Nanobody substitutions at the surface of an actinomycete carrier domain

The target was a carrier domain-containing protein from Actinomycetes, possibly represented here by a single domain. The site comprised helices and adjoining loops, with hydrophobic side chains bordered by acidic ones.

Target sequence: MSSDVTHTPVGAVTGGIAGEVTLADVLDVVGTILGIEDRVGTFDAATPLFGTLPELDSLAVLELLTALEDRFGITVEDDEVTGGLLETAGTLHEFVRARTR

Starting binder, a 124-residue nanobody (VHH): EVQLVESGGGLVQPGGSLTLSCAASGFTISGYVLAWYRQAPGKKRELVAGINSGGNTAYMDSVKGRFTISRDNAKNSVYLQMNSLRAEDTAVYYCATLVDEDGNPPKGLGRRLWGQGTLVTVSS

All structures and substitution effects were computed, and none was measured experimentally. Numbering is sequential along each chain rather than by an antibody scheme, and residues belong to the binder unless assigned to the target.

In the starting model, V33 (CDR1), N52 and A58 (CDR2) surrounded target L59. In CDR3, L98 and R112 lay against target L62, while L109 reached target F50. Framework residues K44, L47 and W114 also made contact. Each candidate derived from the working design, the best obtained up to that point.

1. G108->S and G110->T replaced CDR3 glycines that grazed target F50 and target D78, V81 and T82, respectively. The pair was predicted to be neutral and was not retained. T110 hydrogen-bonded to the backbone of target V81 and K44 formed a salt bridge with target D70, but L109 lost its packing against target L86, possibly offsetting these gains.

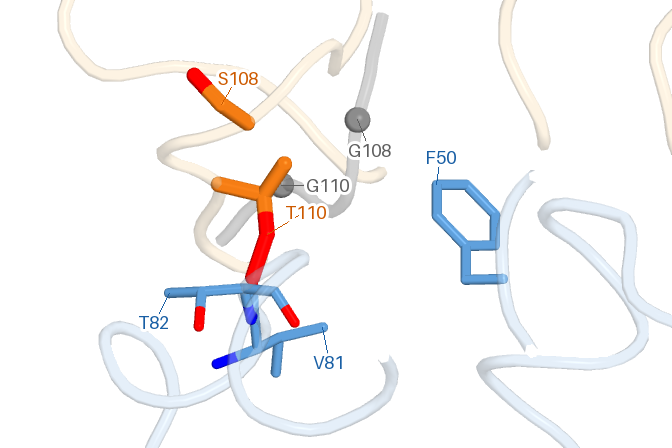
G108->S and G110->T near target F50, V81 and T82, with old residues in gray, new side chains in orange and target residues in blue. The close-ups each come from a single predicted structure, whose polar contacts are dashed; only those that persist from model to model count as bonds in the text.

2. L109->V shortened a side chain resting against target F50, V61, V81 and L86. The modelled interface was essentially unchanged in quality, and leucine stayed. Valine kept these partners except target V61, which L98 picked up, perhaps in compensation.

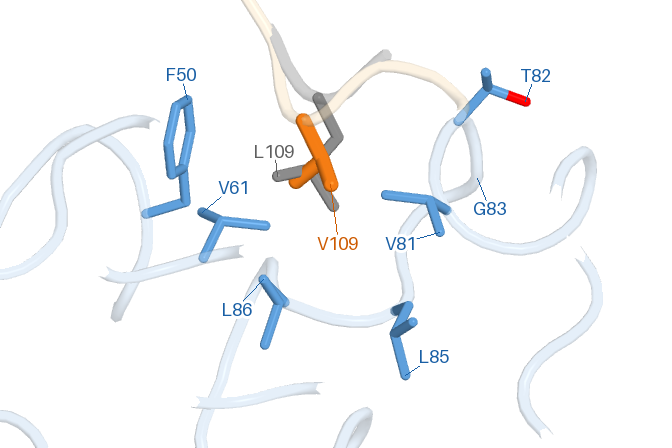
L109->V among target F50, V61, V81 and L86.

3. G50->A altered a CDR2 glycine in light contact with target L59, and G110->D the glycine near target D78, V81 and T82. The candidate was a far poorer predicted binder. It could not be placed reliably, so crowding at position 50 and repulsion between D110 and the acidic surface remained conjectures.

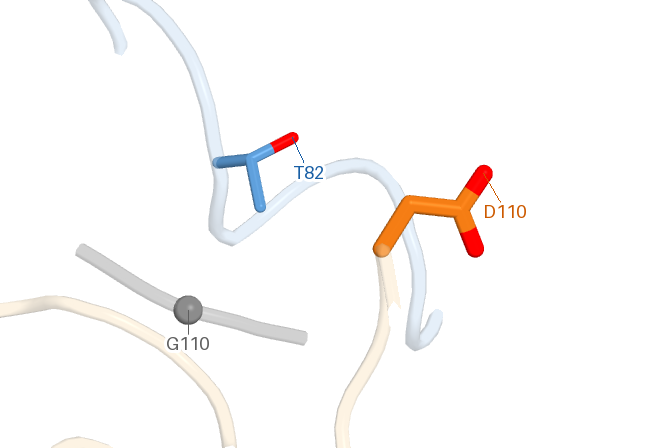
G110->D beside target T82, with the candidate superposed on the earlier pose.

4. T57->M, L98->M and G110->T were combined. T57 had brushed target L59, L98 had packed against target S58 and L62, and G110 had skimmed target D78, V81 and T82. The modelled interface deteriorated. M98 exchanged target S58 for V61, while M57 and T110 made only marginal contact. These changes did not identify a cause.

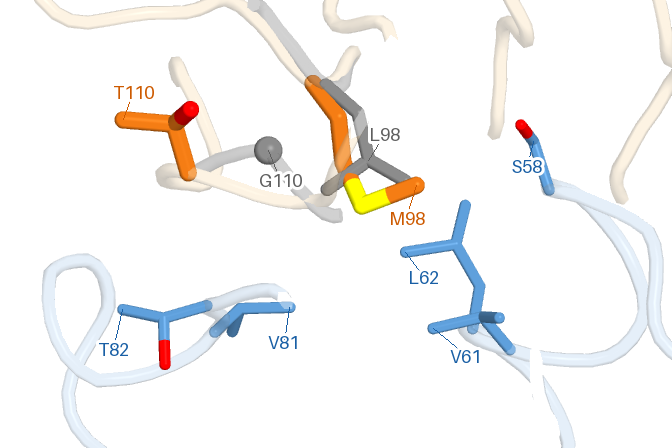
L98->M and G110->T with target S58, V61, L62, V81 and T82.

5. G50->W and K107->F introduced aromatic rings at positions grazing target L59 and F50, respectively, while L109->A trimmed the leucine lying on target F50, V61, V81 and L86. Together they were predicted to be strongly deleterious. No dependable binding geometry emerged. Either added bulk or lost hydrophobic surface could have been responsible.

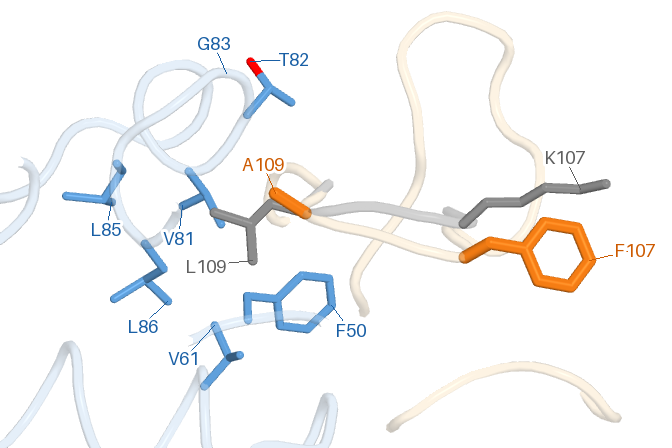
L109->A and K107->F near target F50, V61, V81 and L86, superposed on the earlier pose.

6. N56->F replaced a CDR2 asparagine that only just reached target L59. A poorer predicted binder resulted. The ring packed against target L59, but A58 ceased to, suggesting that the new contact came at the expense of an existing one.

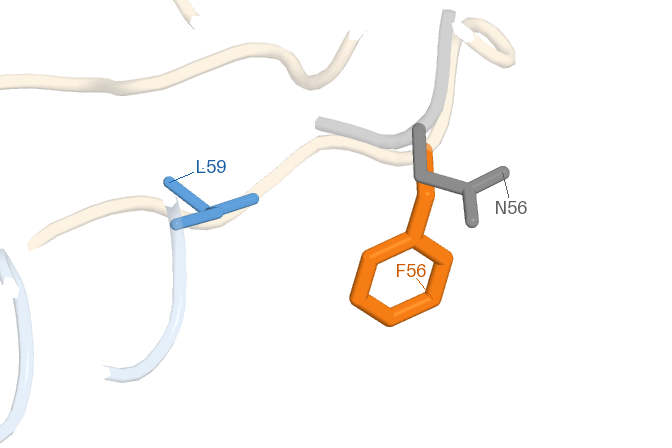
N56->F beside target L59.

7. G108->E added an acidic side chain where glycine had lightly touched target F50. The modelled interface improved, and this candidate became the working design. E108 made the same marginal contact, so the contacts did not explain the gain.

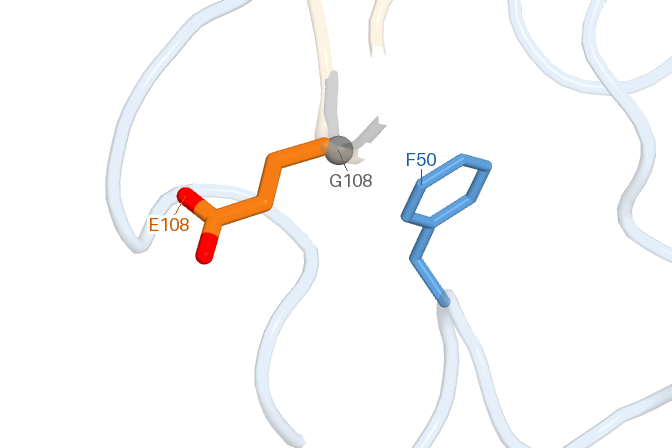
G108->E beside target F50.

8. G50->D placed a charge at the position skimming target L59, and E108->R reversed the charge near target F50. The predicted effect was strongly deleterious, with no reliable placement of the binder. Aspartate may have been unfavorable so close to target L59 and E63, although its effect was not separated from that of R108.

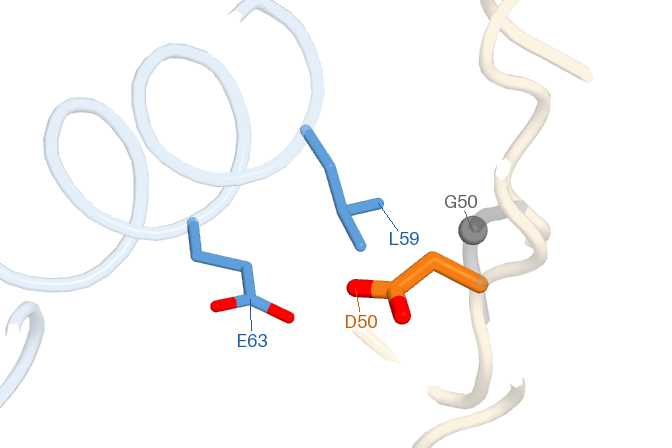
G50->D near target L59 and E63.

9. G50->M alone changed the glycine adjoining target L59. This gave a far poorer predicted binder, whose orientation was uncertain. Every candidate with a side chain here, whether alanine, tryptophan, aspartate or methionine, had fared similarly. Only methionine was tested alone, but the pattern suggested that the target helix approached too closely to leave room for one.

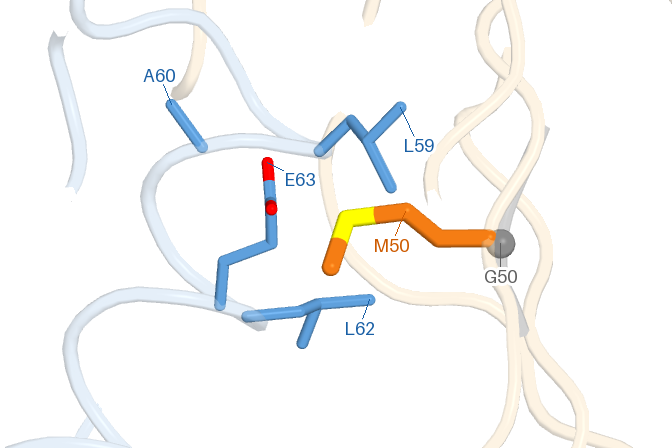
G50->M near target L59, A60, L62 and E63, superposed on the earlier pose.

10. A58->V enlarged a residue contacting target L59 and E63, and L109->I reshaped one that now lay against target F50, V61, V81, T82 and L86. The combination was predicted to be neutral and was not adopted. I109 lost target T82 and L47 lost target L62, but the other packing persisted, consistent with tolerance of conservative aliphatic changes.

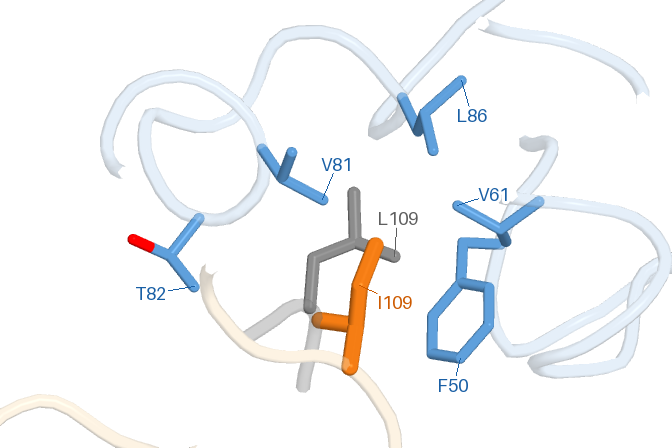
L109->I among target F50, V61, V81, T82 and L86.

11. L109->Y enlarged the same leucine. It was paired with R112->V, which removed an arginine that packed against target L62, D78 and V81, formed a salt bridge with target D78 and hydrogen-bonded to the backbone of target V76. The modelled interface deteriorated sharply. With no trustworthy complex to inspect, a poor fit of tyrosine could not be distinguished from loss of the arginine contacts.

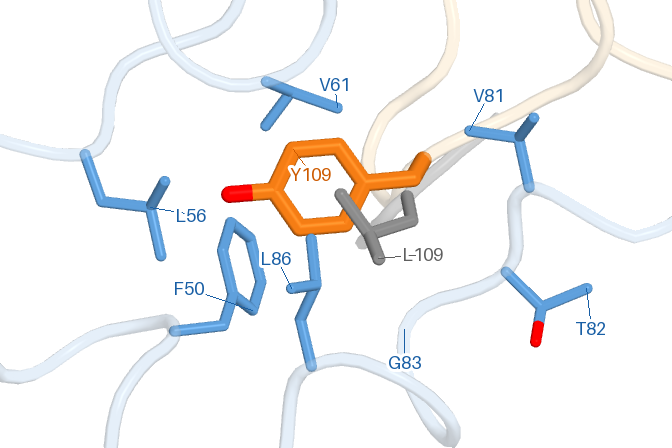
L109->Y among target F50, V61, V81 and L86.

12. N56->R, K107->D and E108->G were made together. N56 had grazed target L59, K107 had no consistent partner, and E108 had brushed target F50. The set was predicted to be beneficial and was carried forward. R56 formed salt bridges with target D57 and E63 and lay along target L59, whereas D107 and G108 gained no contacts. Arginine probably suited this spot because its aliphatic stem could cover the leucine while its charged tip reached the flanking carboxylates.

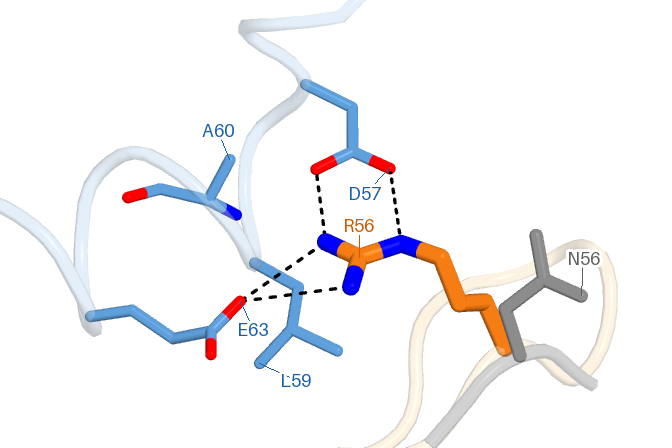
N56->R with target D57, L59, A60 and E63.

13. R56->N reverted only the residue spanning target D57, L59 and E63. The candidate was a poorer predicted binder, so arginine remained. Asparagine lost both salt bridges and scarcely reached target L59, supporting a contribution from R56 itself.

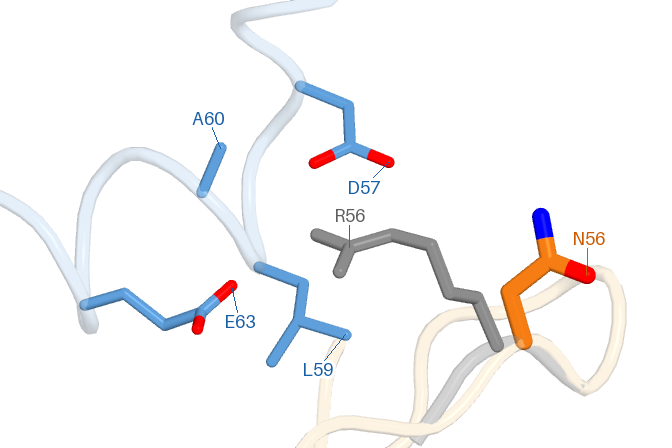
R56->N with target D57, L59, A60 and E63.

14. R111->K changed a residue in light contact with target D78 and D79, and R112->F replaced the arginine engaging target L62, V76, D78 and V81. The predicted effect was neutral, leaving the working design as it was. K111 grazed target T82. F112 preserved the packing but not the polar bonds, and K44 gained a salt bridge with target E69. The charge at position 112 thus appeared dispensable in this setting.

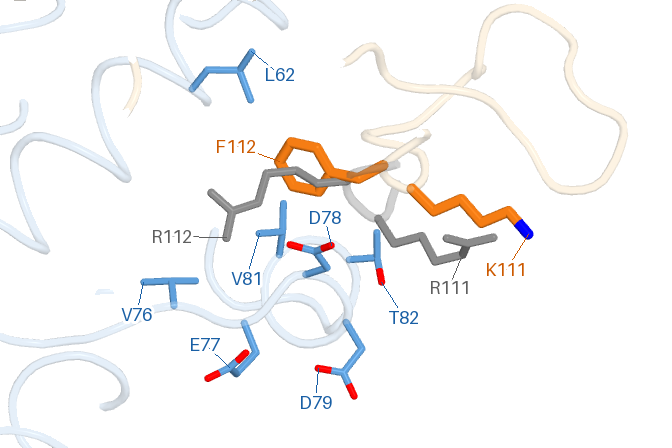
R111->K and R112->F near target L62, V76, D78, D79 and V81.

15. G110->F added a ring where glycine had skimmed target D78, V81 and T82, and R112->F again replaced the arginine paired with target D78. This better predicted binder became the working design. F110 packed against target F50, V61, V81 and L86, and F112 against target L62 and V81. P106 took over from L109 on target F50, L98 gained target V61 and K44 paired with target E69, while L47 lost target E63 and T66. Since R112->F had been part of a neutral pair, coverage of the hydrophobic patch by F110 was the likelier source of the gain.

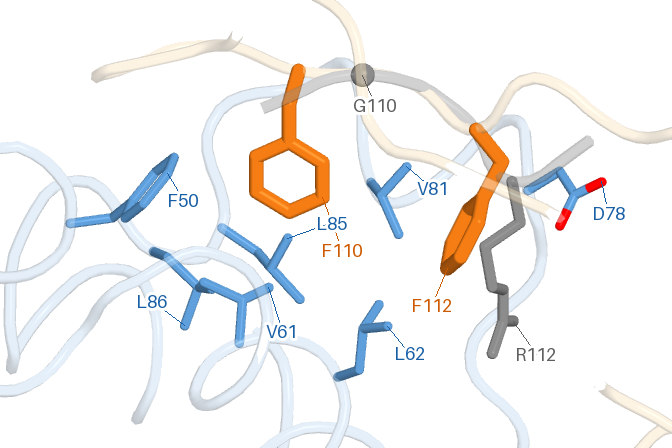
G110->F and R112->F with target F50, V61, L62, D78, V81 and L86.

16. F110->S exchanged the ring on target F50, V61, V81 and L86 for a small polar group. The modelled interface deteriorated greatly. Serine only brushed target V81 and T82, L98 lost its packing with target S58 and V61, and P106 lost target F50. The ring therefore seemed both to cover the patch and to help seat its neighbors.

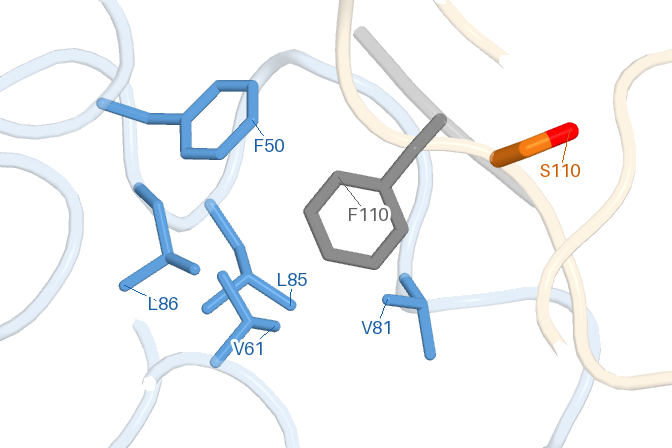
F110->S among target F50, V61, V81, L85 and L86.

17. R56->N and F110->G removed the side chain bridging target D57 and E63 and the ring on the hydrophobic patch. The double reversion was predicted to be strongly deleterious. The binder shifted, leaving N56 in marginal contact with target L59 and G110 in a backbone hydrogen bond with target T82. L47 regained target E63 and T66, but N52 lost its hydrogen bond to target D57, and L98 lost target S58 and V61. The two side chains may have jointly fixed the binder's orientation.

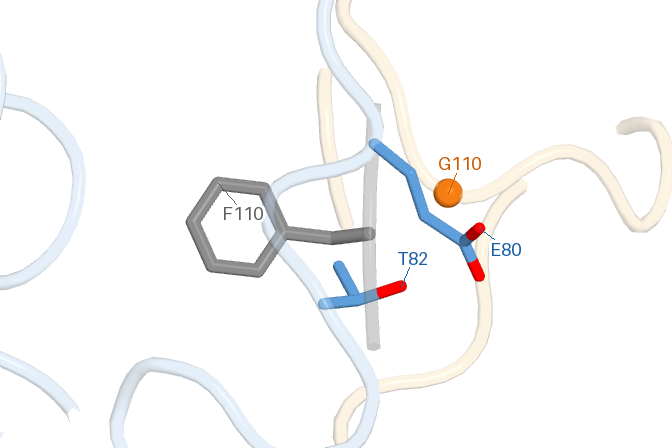
F110->G near target E80 and T82, with the earlier binder superposed on the new pose.

18. F110->R and F112->M replaced the rings contacting target F50, V61, V81 and L86 and target L62 and V81, respectively. The result was a far poorer predicted binder. M112 retained its predecessor's partners and added target D78, whereas R110 made only a backbone hydrogen bond with target V81, and P106 lost target F50. Lost hydrophobic packing at position 110 was the more plausible cause.

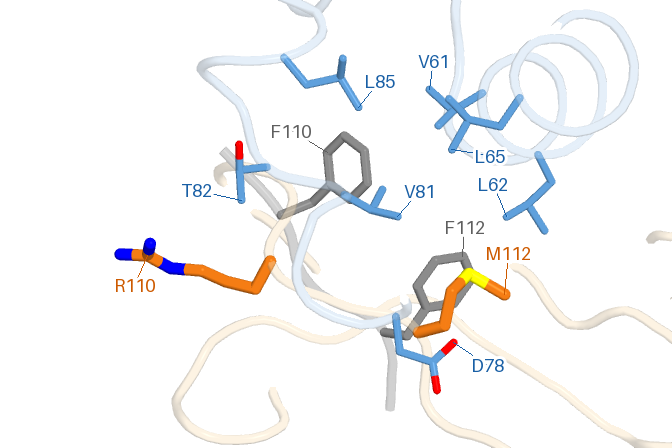
F110->R and F112->M with target V61, L62, D78, V81 and T82.

Candidate 15 was the best overall, differing from the start by N56->R, K107->D, G110->F and R112->F. It was a far better predicted binder than the starting nanobody, and its interface was modelled with confidence.

Final sequence: EVQLVESGGGLVQPGGSLTLSCAASGFTISGYVLAWYRQAPGKKRELVAGINSGGRTAYMDSVKGRFTISRDNAKNSVYLQMNSLRAEDTAVYYCATLVDEDGNPPDGLFRFLWGQGTLVTVSS

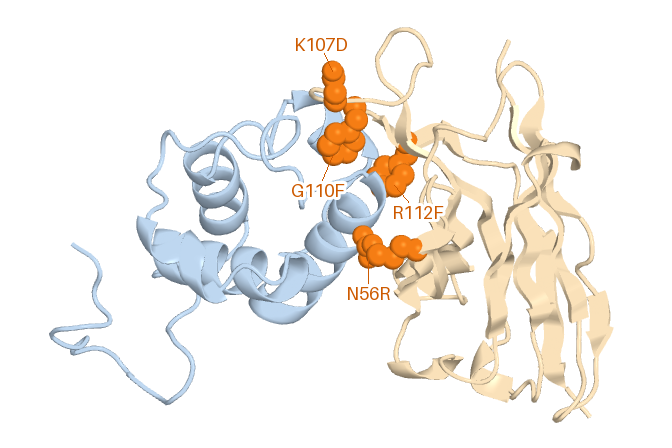
The final complex, with the target in pale blue, the binder in pale orange and the side chains differing from the start as orange spheres.

Overall, the predictions favored a binder that covered the target's hydrophobic patch and met its acidic border with positive charge. The clearest preferences were phenylalanine at position 110, against target F50, V61, V81 and L86, and arginine at 56, between target D57 and E63. Nonpolar V33, L47, A58, L98, P106 and F112 supplied further packing. K44 paired with target E69, R45 and W114 engaged target D78, and N52 hydrogen-bonded to target D57, although these four positions were never varied. Before F110 was introduced, position 109 tolerated valine or isoleucine, and position 112 arginine or phenylalanine. The predictions favored keeping glycine at 50, and avoiding phenylalanine at 56 and small or charged replacements for F110.